# Fitting a helical minibinder to a DUF4398 protein

An isoleucine stood out on the target's helical surface, a greasy side chain with charged neighbors close by. The target was a DUF4398 domain-containing protein from Dysgonomonas, and its partner was a 77-residue minibinder.

Target sequence: MNKQLLCYLLIAGAIVSCKPKEQNNSYEAVVTIVDEAESIVDKYDSAVYLALENKKTDYIKILSKGAVDSTNLKLNDLKNLEIDPPNEDLRTSSINYIQALQKIVIAENTYASINDTTSIETAKKMDENVSKEINQAEQLRYKYRLELKKSMNQ

Starting binder: NEAARRLVATIEDFIENTDLTDDEAEWLREGIAEARKYLDMIANGIDVDRAQWELKRAHRQAAFIYLYYAIQVEEKQ

Predicted structure:
Amino acid sequence: MNKQLLCYLLIAGAIVSCKPKEQNNSYEAVVTIVDEAESIVDKYDSAVYLALENKKTDYIKILSKGAVDSTNLKLNDLKNLEIDPPNEDLRTSSINYIQALQKIVIAENTYASINDTTSIETAKKMDENVSKEINQAEQLRYKYRLELKKSMNQ
Amino acid sequence: NEAARRLVATIEDFIENTDLTDDEAEWLREGIAEARKYLDMIANGIDVDRAQWELKRAHRQAAFIYLYYAIQVEEKQ
């Protein structure tokens, strides 16, 4: 029976074939991880919008935990990624950006506590806090893009 | 973008068919005005990357404002 052995040989052969590339000065790997983190938060936002529209605020806590847990895996991937020293600023800006995306999730999680006794002042503070975290994430996204451009021009 | 357009329409209908104070309606109208602005920018190809980022913010805010008042109206009934 050679099917499992053949699969192992194919995997090993593919790995060896990819090795000669100068793949990992690592900006491409950073981009992949950041794209995945952005996708996680985009899907979270879409699900939170539907939960809000359908008055399913209890579901927001489950969604928020999932998004935080998933983006934490991406942060760990970035921290453990082997990269060349010229790309360390890119790694740092990427981590800061994903952490800012997590702060949006944490702020949106507070929507789960809104109910019929919530004052308009409290509701407006919740809205302002989410807006603040989104604005900070936009600034860090810009910084990430600048560092990526520097890494791509090396 | 289609989900944001639908929410705008939902909120407009809510404002029209619900007995809201002027202040309540104004916050809802501010929320959908932001979403409309960025939807229009995207449709016209103006500053699309920024407009898509801002639309995400405006969409979430409009949904939250809508939920807040939908809950309040349900309590009255």
């Amino acid at each position: 029976m050679n099917k499992q052995l053949l699969c192992y040989l194919l995997i090993a052969g593919a790995i060896v074939s990819c090795k000669p590339k100068e793949q990992n000065n690592s900006y491409e790997a950073v981009v992949t991880i950041v794209d995945e983190a952005e996708s996680i938060v985009d899907k979270y936002d879409s699900a939170v919008y539907l939960a809000l529209e359908n008055k399913k605020t209890d579901y927001i806590k489950i969604l928020s935990k999932g998004a935080v847990d998933s983006t934490n895996l991406k942060l760990n991937d970035l921290k453990n990624l082997e990269i060349d020293p010229p790309n360390e600023d890119l790694r740092t800006s990427s981590i800061n950006y994903i952490q800012a995306l997590q702060k949006i999730v944490i702020a949106e999680n507070t929507y789960a506590s809104i109910n019929d006794t919530t004052s308009i002042e409290t509701a407006k503070k919740m809205d302002e806090n989410v807006s603040k975290e989104i604005n900070q994430a936009e600034q860090l996204r810009y910084k990430y893009r600048l560092e990526l451009k520097k890494s791509m021009n090396q | 973008n289609e989900a944001a357009r639908r929410l705008v329409a939902t909120i407009e209908d809510f404002i029209e068919n619900t007995d809201l104070t002027d202040d309540e309606a104004e916050w809802l109208r501010e929320g959908i005005a932001e979403a409309r602005k960025y939807l229009d920018m995207i449709a016209n190809g103006i500053d699309v990357d920024r407009a898509q980022w801002e639309l995400k913010r405006a969409h979430r805010q409009a949904a939250f404002i809508y939920l807040y008042y939908a809950i309040q109206v349900e309590e009255k009934q």

That isoleucine was Ile134. The binder laid its third helix across it, reaching from the target's Arg141 and Arg145 at one end to the loop around Asp116 at the other, while Trp27 leaned in from binder helix 2. Each design below was made from the running best and compared with it. Every structure and every effect on binding here was predicted by computation, not measured.

## 1. Tyr68→Ser

With Tyr68→Ser, computed binding went down sharply. On binder helix 3, the tyrosine had rested against the target's Ile114, Thr118, Ser119, Ile120 and Ala123, and hydrogen-bonded to the backbone of Thr118 and Ile120. The serine could not be placed reliably, but it was probably too short to do either job.

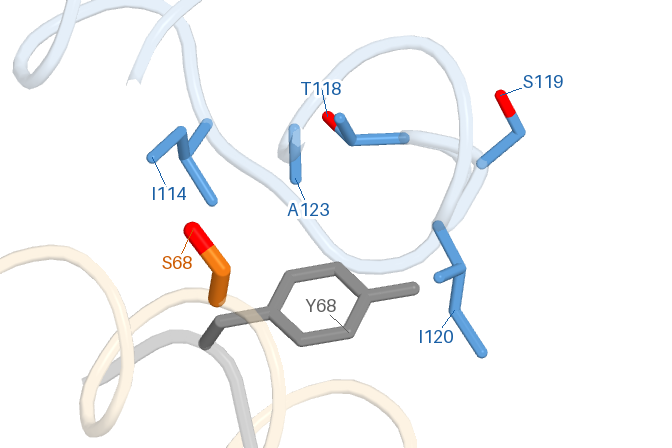
Tyr68→Ser, with the old side chain in gray, the new one in orange, and target Ile114, Thr118, Ser119, Ile120 and Ala123 in blue. Throughout, dashed lines are the polar contacts of just the one model drawn; the discussion ignores those that don't recur across predictions.

## 2. His59→Gln

His59→Gln left predicted affinity about where it was. Histidine and glutamine both lay against the target's Tyr49, suggesting that either polar side chain could supply this helix 3 contact. The starting design remained the running best.

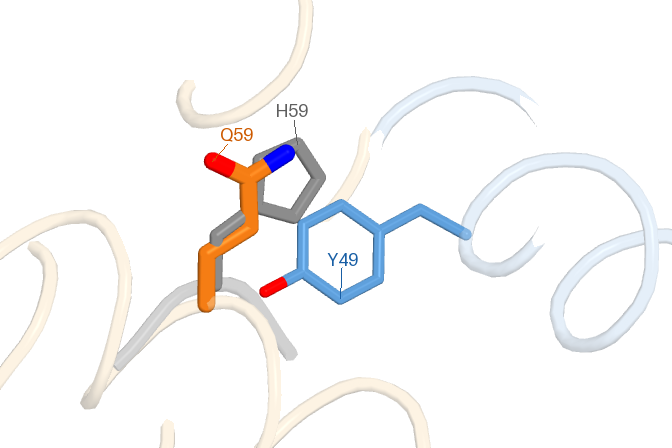
His59→Gln beside target Tyr49.

## 3. Trp27→Phe/His59→Arg

The pair Trp27→Phe/His59→Arg was predicted to destabilize the complex. Tryptophan had covered the target's Ala123, Lys124 and Asp127, whereas the smaller phenylalanine met Ile120 and Lys124. The new arginine traded contact with target Tyr49 for a salt bridge to Asp45. Lost packing may have outweighed that charge pair, though neither edit was tested alone.

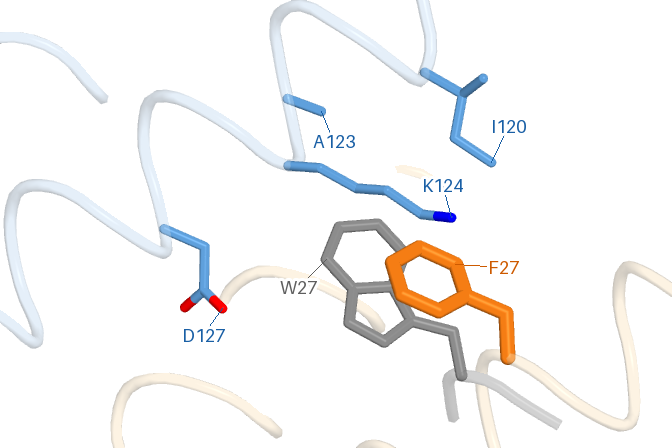
Trp27→Phe with target Ile120, Ala123, Lys124 and Asp127.

## 4. Glu75→Asn

Computed binding hardly moved with Glu75→Asn. Near the end of binder helix 3, the glutamate had sat against another negative charge, the target's Asp116. Asparagine kept the contact without the charge, so the repulsion apparently cost little. The edit was not kept.

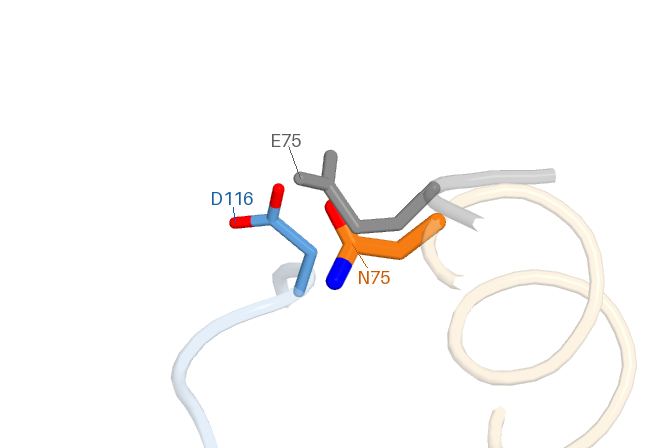
Glu75→Asn next to target Asp116.

## 5. Glu54→Arg

The design carrying Glu54→Arg was predicted to bind far more tightly. This helix 3 glutamate had also faced an acid, the target's Glu138. Arginine lay along Glu138, formed a salt bridge with it and hydrogen-bonded to target Asn135. Elsewhere, binder Asp23 gained a salt bridge to target Lys124, while some packing was lost.

Turning repulsion into attraction was the likeliest source of the gain, and this design became the running best.

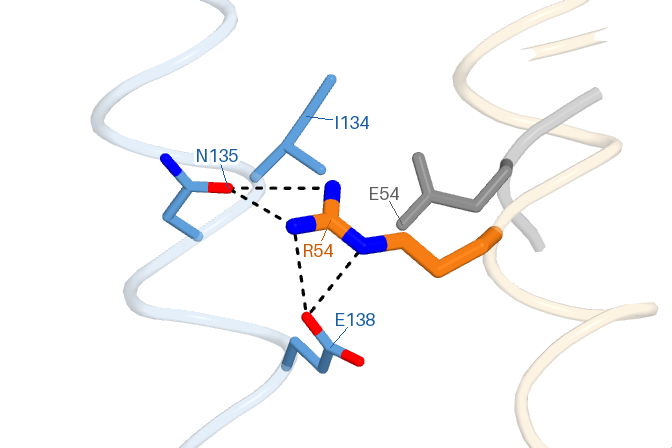
Glu54→Arg with target Ile134, Asn135 and Glu138.

## 6. Trp53→Glu

Predicted affinity was lower after Trp53→Glu. In the running best, this helix 3 tryptophan spread over the target's Ile134, Ala137, Glu138 and Arg141 and hydrogen-bonded to Tyr97. Glutamate paired with Arg141, but gave up the broad ring and brought a negative charge close to Glu138, probably a poor exchange.

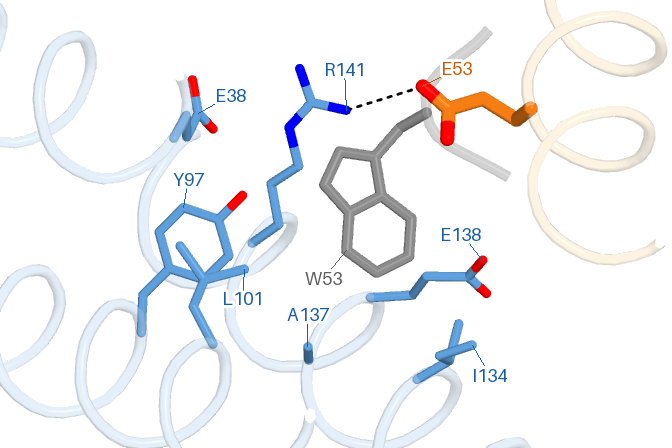
Trp53→Glu among target residues including Tyr97, Ile134, Ala137, Glu138 and Arg141.

## 7. Trp53→His

Trp53→His sent computed binding down as well. Histidine made a hydrogen bond to the target's Glu138, yet reproduced neither tryptophan's packing nor its bond to Tyr97. Together, the two replacements suggested that a polar contact could not stand in for a large ring here. The binder kept Trp53.

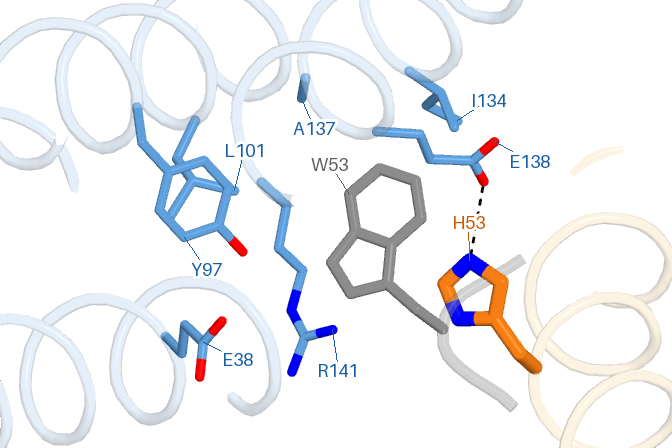
Trp53→His with target Tyr97, Ile134, Ala137, Glu138 and Arg141.

## 8. Arg57→Tyr

Arg57→Tyr was predicted to stabilize the complex. The arginine, a turn along helix 3 from Trp53, had touched the target's Ile134 and formed salt bridges with Asp42 and Asp45. Tyrosine surrendered those bridges and settled against both Ile104 and Ile134.

Charged groups pay a price for leaving water, so covering these isoleucines with a ring may have been worth more than the charge pairs. Tyr57 joined Arg54 in the running best.

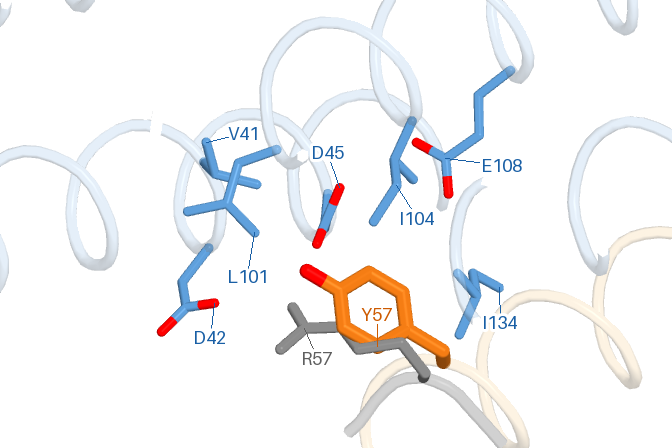
Arg57→Tyr among target residues including Asp42, Asp45, Ile104 and Ile134.

## 9. Ala70→Gln/Glu75→Ala

With Ala70→Gln/Glu75→Ala, predicted affinity was higher. Late in binder helix 3, Ala70 had made no lasting contact, and glutamine only grazed the target's Lys55. Alanine at 75 stayed against target Asp116 without the like charge.

Removing that charge had made no clear difference in design 4, so these contacts did not fully explain the gain, and neither edit could claim it alone. Both were carried forward.

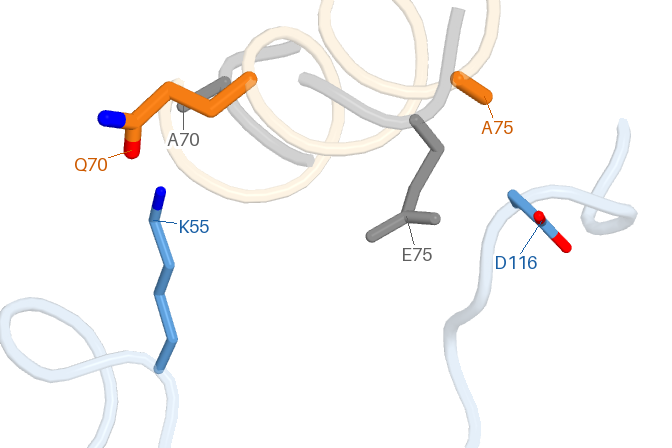
Ala70→Gln/Glu75→Ala with target Lys55 and Asp116.

## 10. Ala35→Leu/Arg50→Ser

Ala35→Leu/Arg50→Ser left computed binding essentially unchanged. Position 35, on binder helix 2, had no regular contact with the target in either form. On helix 3, Arg50 had packed and paired with target Glu138, while serine offered a hydrogen bond instead. That salt bridge seemed dispensable, perhaps because binder Arg54 already engaged the same acid. Neither edit was retained.

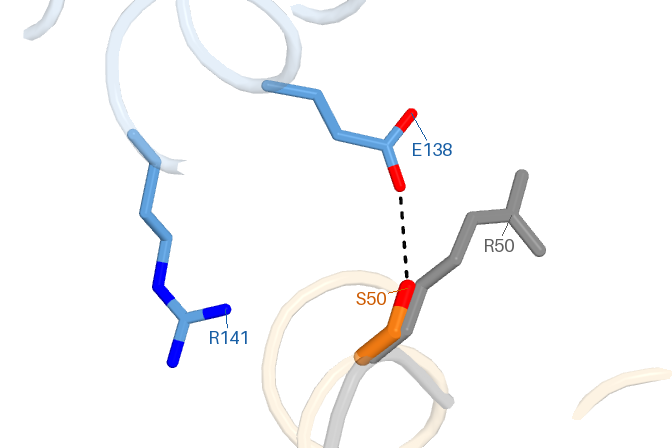
Arg50→Ser near target Glu138 and Arg141.

## 11. Tyr57→Lys/Phe64→Met

The binder with Tyr57→Lys/Phe64→Met was predicted to bind more weakly. Lysine kept the target's Ile134 and recovered a salt bridge to Asp45, but let go of Ile104. In the middle of helix 3, Phe64 had nestled among target Leu52, Tyr111, Ile114, Met126 and Asp127, and methionine no longer reached Leu52 or Met126. Both edits removed a ring and some nonpolar contact, so either could have contributed.

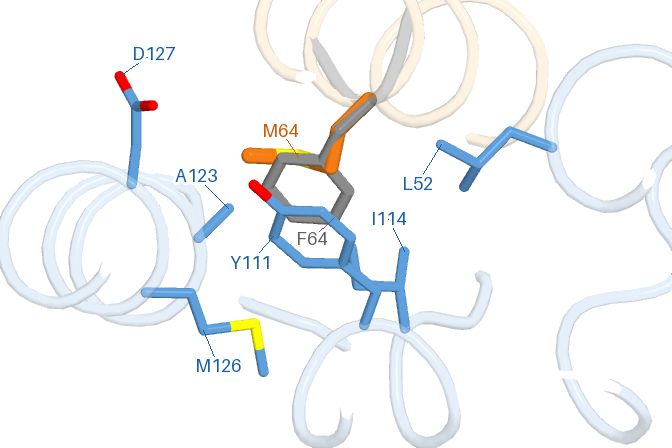
Phe64→Met with target Leu52, Tyr111, Ile114, Ala123, Met126 and Asp127.

## 12. Leu7→Trp/Arg50→Lys

Predicted affinity was much lower for Leu7→Trp/Arg50→Lys. On binder helix 1, leucine had only brushed the target's Tyr49, whereas tryptophan pressed against it and made a hydrogen bond. Lysine still touched target Glu138, but without a salt bridge. Meanwhile, helix 3 lost contacts with target Val48, Leu52 and Ile114.

Design 10 had tolerated losing the same bridge, so the bulky tryptophan may have disturbed the seating of helix 3. The two edits were not separated, however.

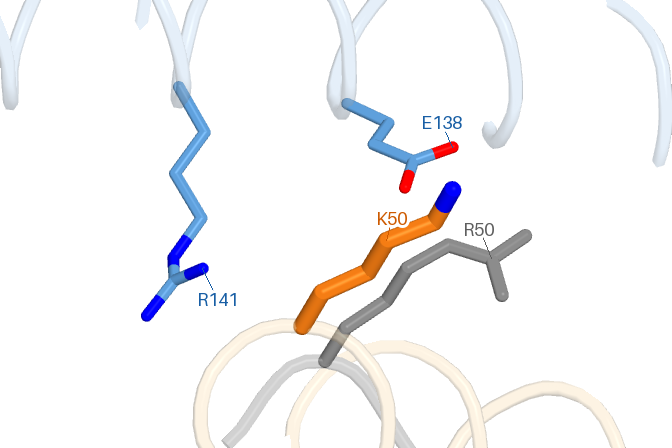
Arg50→Lys near target Glu138 and Arg141.

## 13. Tyr69→Val

Tyr69→Val was predicted to leave the complex about as stable as before. This helix 3 tyrosine had only skimmed the target's Ile120, and valine made no persistent contact. Unlike its neighbor Tyr68, it seemed to add little to the interface. The running best stayed as it was.

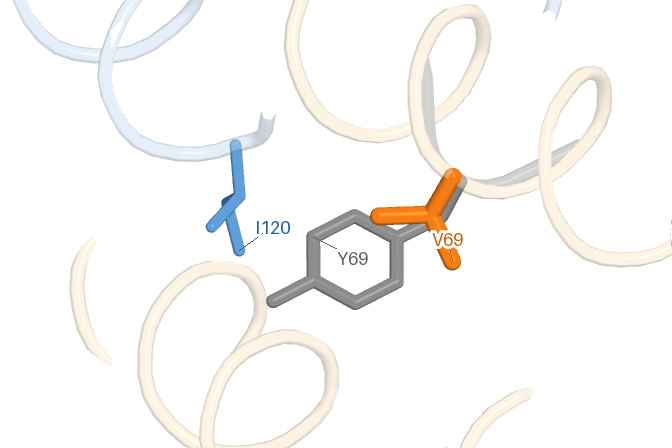
Tyr69→Val beside target Ile120.

## 14. Ala75→Arg

After Ala75→Arg, computed binding held roughly level. Arginine touched the target's Asp116, as alanine had, but formed no salt bridge. Near a helix end, where side chains often move freely, an opposite charge nearby need not become a stable pair. Ala75 remained in the binder.

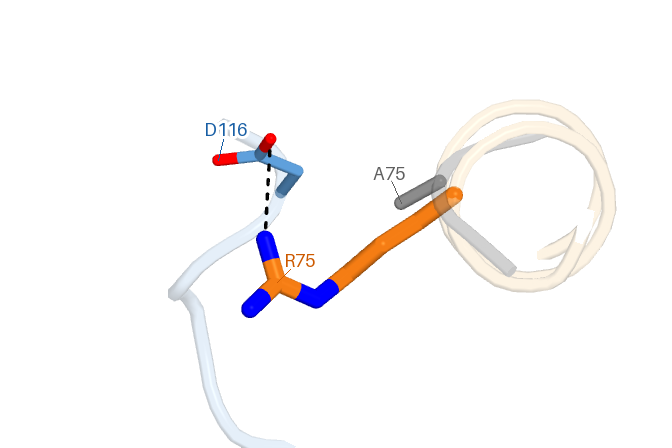
Ala75→Arg next to target Asp116.

## 15. Ile65→Asn

Ile65→Asn lowered predicted affinity. The helix 3 isoleucine had made only glancing contact with the target's Asp127, and asparagine gained a hydrogen bond to Tyr111. Next door, however, binder Phe64 left target Ile114 and Met126 for target Val48 and Ile60. Ile65 may therefore have mattered indirectly, by helping to hold that ring in place.

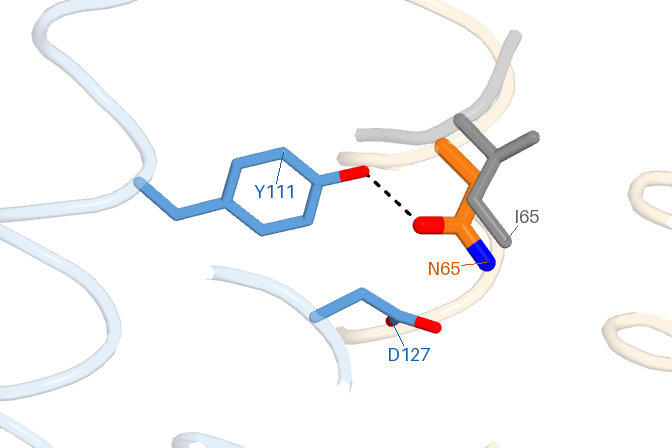
Ile65→Asn with target Tyr111 and Asp127.

## 16. Tyr68→Ile/Tyr69→Ile

Computed binding went down with Tyr68→Ile/Tyr69→Ile. Isoleucine at 68 touched the target's Ile114 and Ala123, but had no hydroxyl to bond with the backbone of Thr118 and Ile120. Binder position 69 skimmed Ile120 both before and after. Designs 1 and 13 pointed to position 68 as the likelier cause, although this pair did not isolate it.

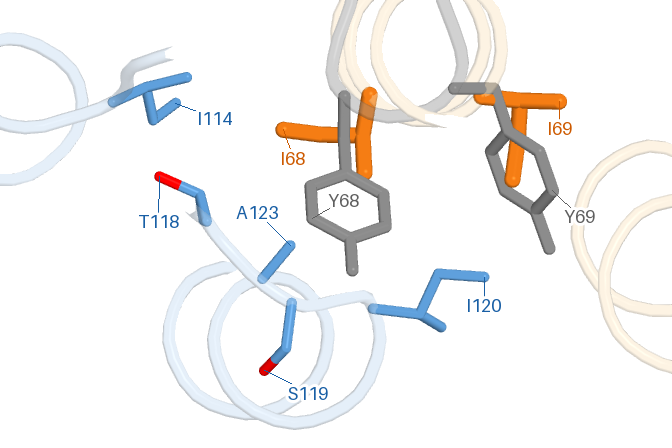
Tyr68→Ile/Tyr69→Ile with target Ile114, Thr118, Ser119, Ile120 and Ala123.

## What the predictions favored

The overall best was design 9, which differed from the start by Glu54→Arg/Arg57→Tyr/Ala70→Gln/Glu75→Ala and was predicted to bind far more tightly. Its interface was modelled with confidence.

Final binder: NEAARRLVATIEDFIENTDLTDDEAEWLREGIAEARKYLDMIANGIDVDRAQWRLKYAHRQAAFIYLYYQIQVEAKQ

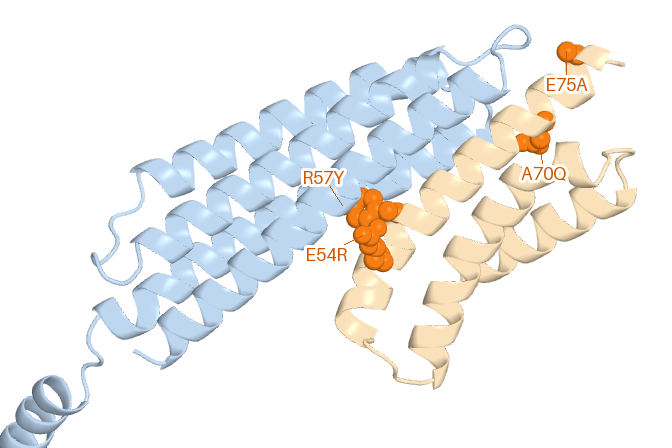
The whole final complex, with the target in pale blue, the binder in pale orange and side chains that differ from the start as orange spheres.

The predictions favored a row of aromatic side chains along binder helix 3. Tryptophan at 53 and tyrosine at 57 covered the patch around the target's Ile134, and tyrosine at 68 combined packing with backbone hydrogen bonds at target Thr118 and Ile120. The binder's Phe64, and Trp27 on helix 2, also looked worth keeping, although each was changed only alongside another edit.

Charge mattered selectively. Opposite the target's Glu138, arginine at binder position 54 was strongly preferred to an acid. The binder's Asp49, Lys56, Arg60 and Glu74 supplied further salt bridges whose worth went untested, while positions 50, 59, 69 and 75 each tolerated some change.

The predictions argued against shrinking the rings at 53 and 68, against replacing the nonpolar Ile65 with asparagine and, less certainly, against adding bulk at position 7. Several designs gained a hydrogen bond or salt bridge and still lost computed binding. On this target, the favored binder kept its aromatic packing intact and placed complementary charges around it.